# Minibinder design against a dynein light chain

The target was a dynein light chain from Alveolata.

Target sequence: MGDHANEQIIDMPENSEMKSMKNDAFSQAKFAVENYKFENKISSHIKKFFDEKYGPNWHCVVGKHFNAYVSYDSKNFIFFYEGQLAILLYRKG

Starting binder: QLLPRYIIRIRIRLGGIVTDTTITIIDDGDTRHVDINVSPYPEENGDESDEEEIEIEYEEEEVPAQ

A model of the two together, with the target as the first chain:
Amino acid sequence: MGDHANEQIIDMPENSEMKSMKNDAFSQAKFAVENYKFENKISSHIKKFFDEKYGPNWHCVVGKHFNAYVSYDSKNFIFFYEGQLAILLYRKG
Amino acid sequence: QLLPRYIIRIRIRLGGIVTDTTITIIDDGDTRHVDINVSPYPEENGDESDEEEIEIEYEEEEVPAQ
């Protein structure tokens, strides 16, 4: 068990058993980091998963150093860390 | 008219790197806007702790609508 207490900023619904959008974000980020070397592959993996499962217009940013100003639909936003990578995931549209 | 503004500051220390993240959320009634800054920098005193340390600060304020 190498889990760390990850602090997250979440604006997402928790309305299903064990299949919350939060849990999907964490598990898909972990999968992508374990399987891809490049941050753009990691971000595209997460975005595409969410587009398919939750509908279109998701956006994902992955990096260690960035600035962003974005708009998002309420209940469609999460920011969290996977290791040292900051992950921004949101939907607008 | 006043709009709620939420400021979250996250500081993570790991492996000699300090990462400061500032997230400002502004709800203007129709959508939410978020300003995110993620800034890593090396620990100034050469502290090389391998343990992850996390600090979070929450602040809520209201600002005039523009």

All structures and binding effects described here were computed, and none was measured.

## The binder's third strand

Trial 1, Ile36→Thr, scored far below the starting design, which served as the first reference. Binder Ile36 had made backbone hydrogen bonds to target Asn67 and Ala68 while resting against Phe77, Phe79 and Leu88. The threonine variant could not be placed reliably on the target. A smaller, hydroxyl-bearing side chain probably suited this hydrophobic patch poorly.

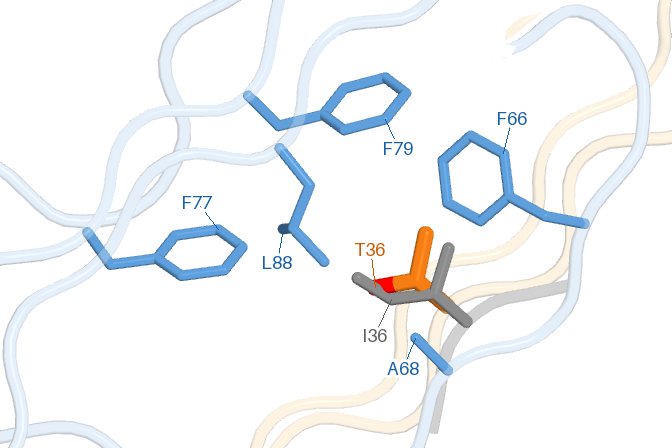
Ile36→Thr, with the old side chain in gray, the new one in orange, and target Phe66, Ala68, Phe77, Phe79 and Leu88 in blue. Dashes in these pictures mark polar contacts in a single prediction; the discussion ignores those that don't recur across predictions.

In trial 2, Asp35→Gln was computed to be unfavorable. The binder's aspartate had lain against target Tyr69. The change removed a charge and lengthened the side chain, but the modelled complex was too uncertain to show why that mattered.

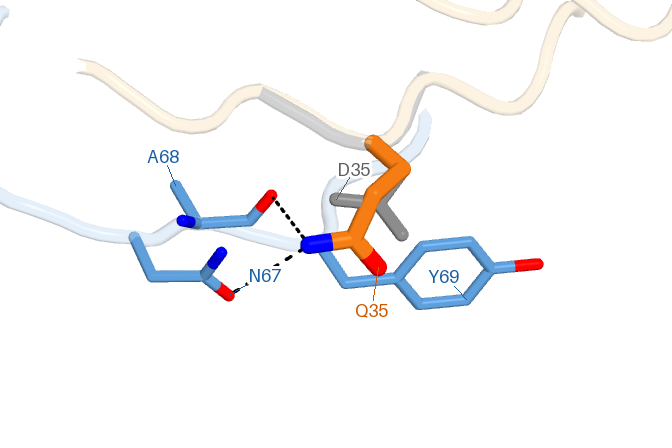
Asp35→Gln beside target Asn67, Ala68 and Tyr69.

Val34→Ile, in trial 3, left predicted affinity about level. Either binder residue paired its backbone with target Val70 and touched Val70, Tyr72 and Phe77. Nearby, binder Ile36 traded Phe77 and Leu88 for Phe66 and Ala68, so the extra carbon seemed to redistribute the packing without improving it. Valine stayed.

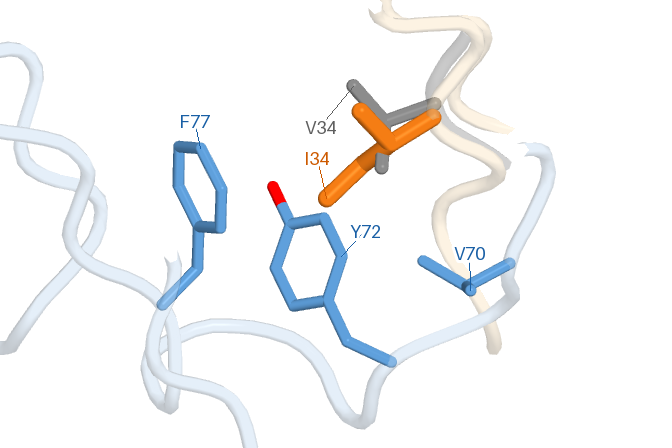
Val34→Ile with target Val70, Tyr72 and Phe77.

## The hydrophobic face and its margins

With Ile23→Met in trial 4, predicted affinity rose. Both side chains, on the binder's second strand, met target Ile9 and Phe79, so these contacts did not explain the gain. Elsewhere, binder Ile12 reached target Glu7 and binder Leu14 gained packing and a backbone hydrogen bond with target Gln84, while binder Val34 lost Phe77. Flexible methionine may have let the sheet settle differently. This design became the reference.

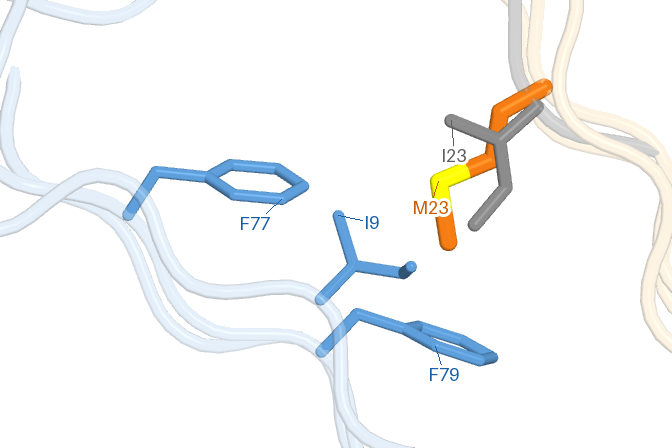
Ile23→Met with target Ile9, Phe77 and Phe79.

Trial 5 repeated Asp35→Gln, now alongside Met23, and was computed to be neutral. The glutamine kept the contact with target Tyr69 and added hydrogen bonds to Asn67 and the Ala68 backbone. Such bonds can bring little net gain because they replace bonds to water. Asp35 stayed, and the contrast with trial 2 suggested that a change's effect could depend on the surrounding design.

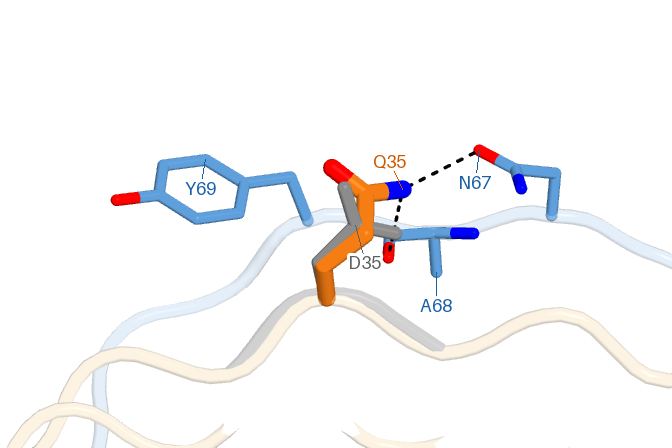
Asp35→Gln near target Asn67, Ala68 and Tyr69.

Tyr58→Met scored about even with the reference in trial 6. The tyrosine, on the binder's fourth strand, had only grazed target Ile9, and methionine made no lasting contact. The ring apparently contributed little, and the change was not kept.

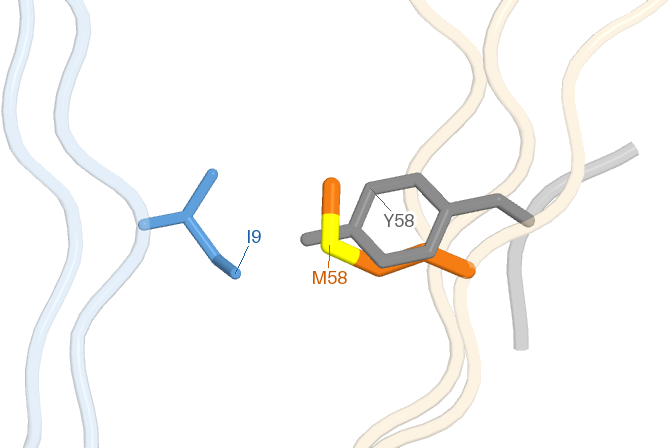
Tyr58→Met near target Ile9.

In trial 7, Asp30→Glu was expected neither to help nor to hurt. This binder loop residue held target Ser74 through a hydrogen bond between backbones, which a longer side chain of the same charge preserved. Aspartate was retained.

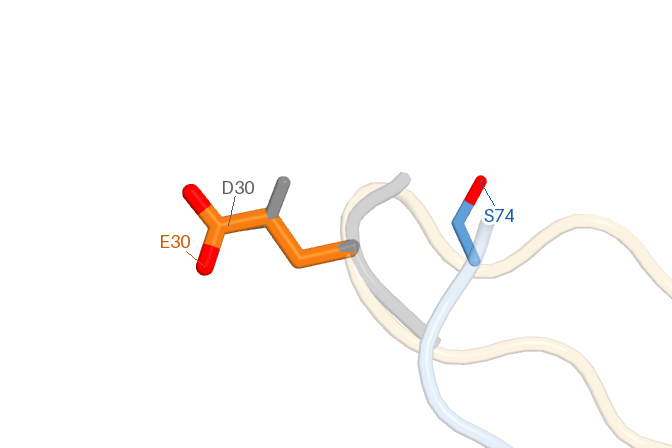
Asp30→Glu beside target Ser74.

## Loops and outer strands

The modelled interaction got much weaker with Gly15→Ala in trial 8. Glycine, in a binder loop, had brushed target Gln84, whereas alanine had no persistent contact. Neighboring Leu14 lost its packing and backbone hydrogen bond with Gln84, and binder Pro40 lost target Lys64, although binder Thr19 gained a hydrogen bond to Tyr81. The cost may have come from disturbing how this particular design presented Leu14.

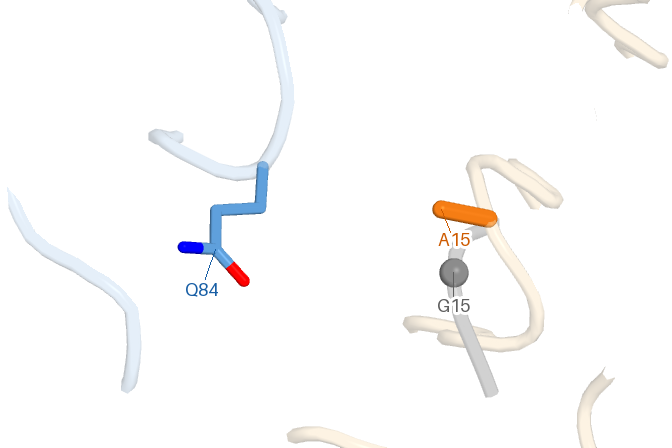
Gly15→Ala near target Gln84.

Trial 9, Asn37→Val, made little difference to predicted affinity. On the binder's third strand, a hydrogen bond to target Asn67 gave way to simple packing against it. Binder Ile12 also lost target Glu7, and binder His33 lost Tyr69. The hydrogen bond appeared replaceable, and the reference stood.

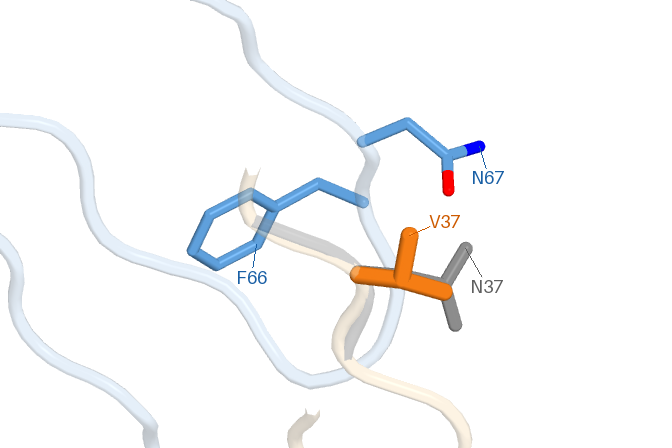
Asn37→Val with target Phe66 and Asn67.

Glu62→Leu was computed to be favorable in trial 10. Neither side chain, on the binder's fourth strand, stayed in touch with the target, and the only difference was that binder Ile12 lost target Glu7. The contacts therefore offered no explanation. An indirect effect, such as reduced repulsion within the binder's very acidic tail, was possible. Leu62 joined the reference.

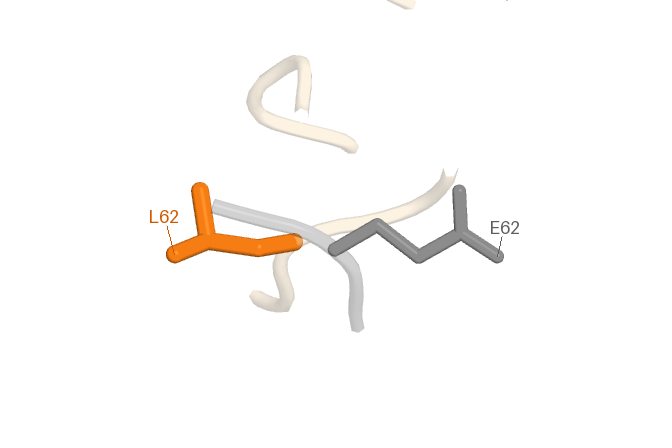
Ile­-free close-up of Glu62→Leu, with no target residue near enough to draw.

In trial 11, Ile12→Tyr made the modelled interaction stronger. Isoleucine, on the binder's first strand, had leaned against target Tyr81. Tyrosine kept that contact and added a hydrogen bond to the backbone of target Gly83, while binder Ile10 also came to touch Tyr81. A ring tipped with a hydroxyl plausibly suited a site where an aromatic surface adjoined available backbone. Tyr12 was carried forward.

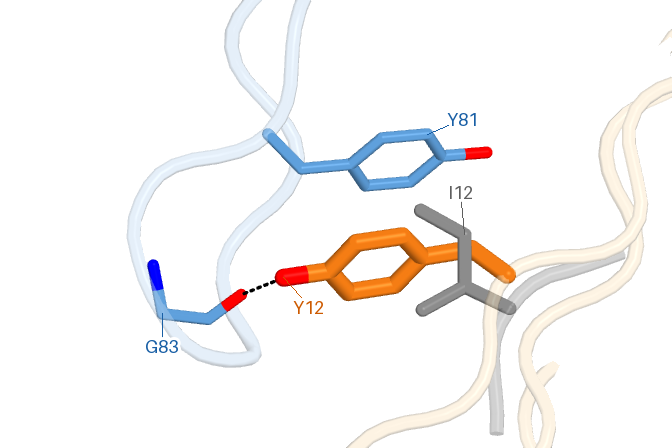
Ile12→Tyr with target Tyr81 and Gly83.

## Around the target's Phe77 and Phe79

Trial 12 made the reversal Met23→Ile, and predicted affinity fell. In the current reference, binder Met23 spanned target Ile9, Phe77 and Phe79. Isoleucine missed Phe77, and a new contact between binder Ile56 and target Ile9 evidently did not compensate. Methionine's longer reach was a likely advantage.

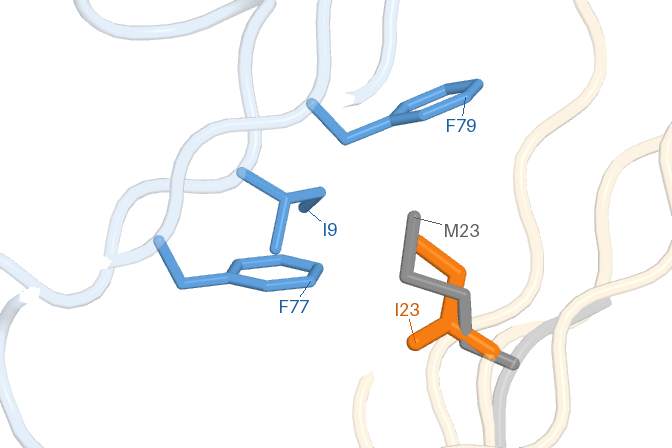
Met23→Ile with target Ile9, Phe77 and Phe79.

Met23→Val, in trial 13, scored below the reference. Valine touched only target Ile9 and reached neither phenylalanine, though binder Val34 regained Phe77. Like isoleucine, valine branches next to the backbone, which probably kept its bulk too far from the rings. Met23 stayed.

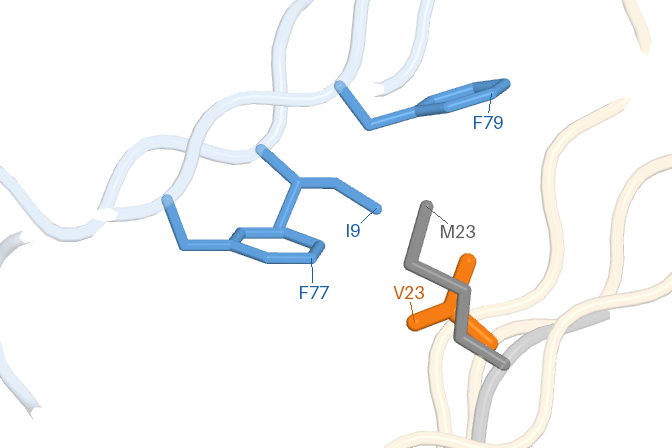
Met23→Val with target Ile9, Phe77 and Phe79.

In trial 14, Ile36→Asn was computed to be strongly unfavorable. Binder Ile36 had touched target Ala68 and Phe79 and made backbone hydrogen bonds to Asn67 and Ala68. Asparagine kept none of these, and the binder shifted on the target. Binder Thr19 lost Tyr81, Val34 lost its packing against Val70, and Asp30 lost its bond to Ser74. As with threonine, a polar group seemed poorly tolerated here.

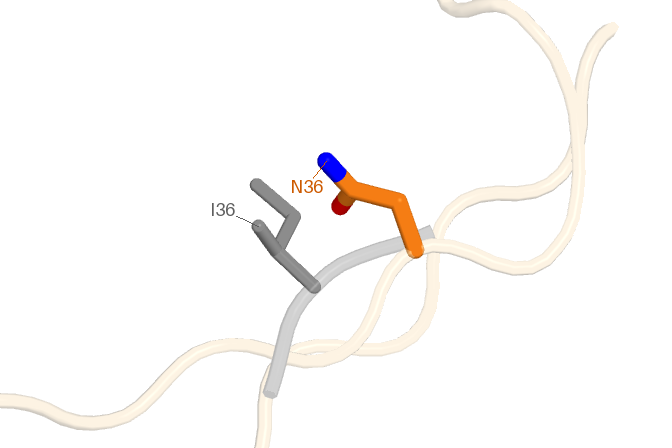
Ile36→Asn, with the old binder overlaid on the new pose and no target residue near enough to draw.

Predicted affinity held roughly steady with Met23→Leu in trial 15. Leucine gave up target Ile9 but touched both Phe77 and Phe79. Since the lower-scoring isoleucine and valine had kept Ile9 and missed Phe77, reaching the aromatic pair looked more important for this binder position. Methionine remained.

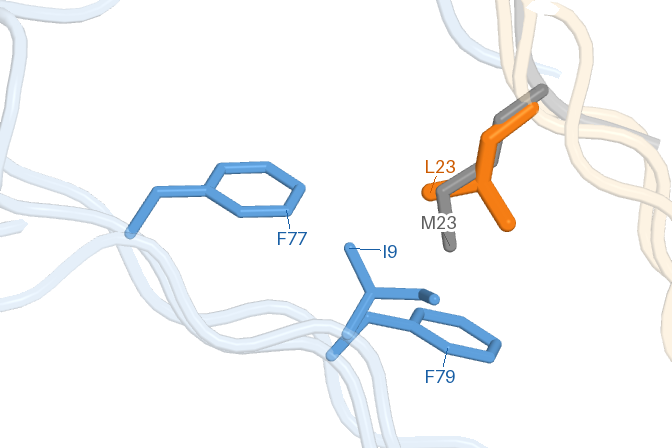
Met23→Leu with target Ile9, Phe77 and Phe79.

## The paired strand and the loop by Gln84

Trial 16, Ser39→Thr, scored on a par with the reference. Both residues, near the end of the binder's third strand, only skimmed target His65. The added methyl group found no new partner, and serine was kept.

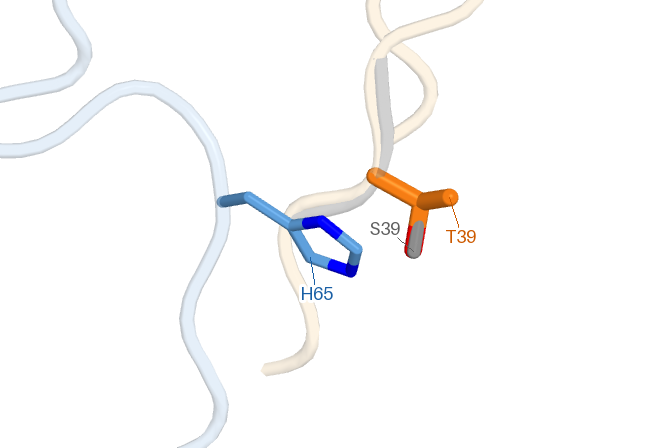
Ser39→Thr near target His65.

Gly15→Lys, in trial 17, was computed to be neutral. Lysine made the same glancing contact with target Gln84 as glycine, and no losses appeared elsewhere. The alanine result thus could not mean that this binder loop always required glycine. The reference had since acquired Leu62 and Tyr12, but the contacts did not settle whether that made the difference. Gly15 stayed.

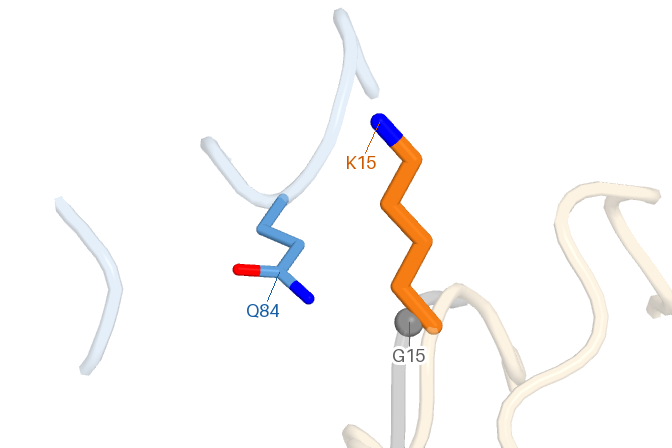
Gly15→Lys near target Gln84.

In trial 18, Ile36→Leu was expected to hurt. Leucine kept the backbone bond to target Ala68 and the Phe79 contact, and exchanged packing against Ala68 for Phe66 and Leu88, but lost the bond to Asn67. Binder Tyr41 gained target Gln84, while binder Ile8 and Ile10 both lost Ile9, and Ile10 also lost Tyr81. The penalty was milder than for the polar replacements, suggesting that hydrophobicity mattered most and isoleucine's shape mattered too.

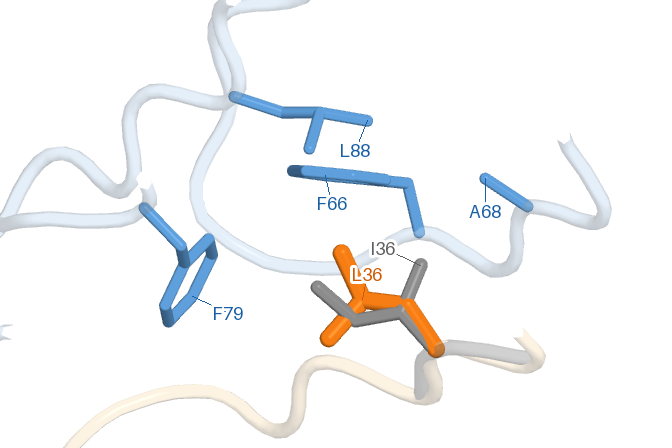
Ile36→Leu with target Phe66, Ala68, Phe79 and Leu88.

## The whole interface

The best design was the reference established in trial 11, carrying Ile23→Met + Glu62→Leu + Ile12→Tyr. It scored far above the starting design, and its interface was predicted with confidence.

Final binder: QLLPRYIIRIRYRLGGIVTDTTMTIIDDGDTRHVDINVSPYPEENGDESDEEEIEIEYEEELVPAQ

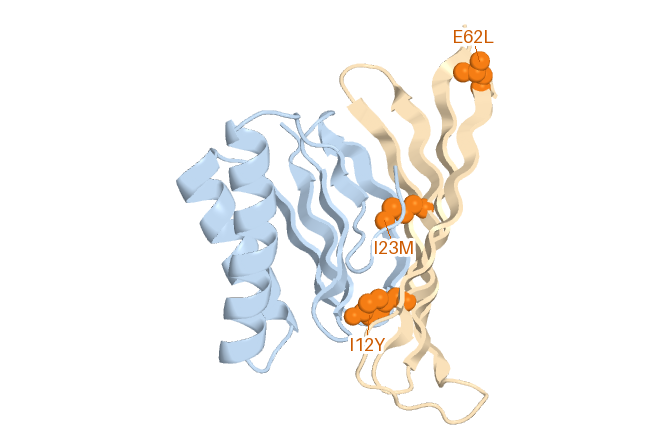
The final complex, with the target in pale blue, the binder in pale orange and the side chains that differ from the start as orange spheres.

The predictions favored a binder that extended the target's sheet, with Arg32, Val34, Ile36 and Val38 pairing their backbones with target Tyr72, Val70, Ala68 and Phe66. Arg32 also formed a salt bridge with target Asp11, though it was never varied. Position 36 was the most demanding site tested: it favored isoleucine against target Phe79, with leucine worse and threonine or asparagine far worse.

On the neighboring strands, position 23 favored a hydrophobic side chain able to reach both target Phe77 and Phe79, as methionine and leucine did. Position 12 favored tyrosine, which lay against target Tyr81 and bonded to the Gly83 backbone. Leucine was preferred to glutamate at position 62 for reasons the contacts did not reveal.

The changes tried at binder positions 30, 34, 37, 39 and 58 made little difference, and extra hydrogen bonds at position 35 brought no gain. The predictions argued against polar residues at position 36, isoleucine or valine at position 23, and, more tentatively, loop changes that pulled binder Leu14 away from target Gln84.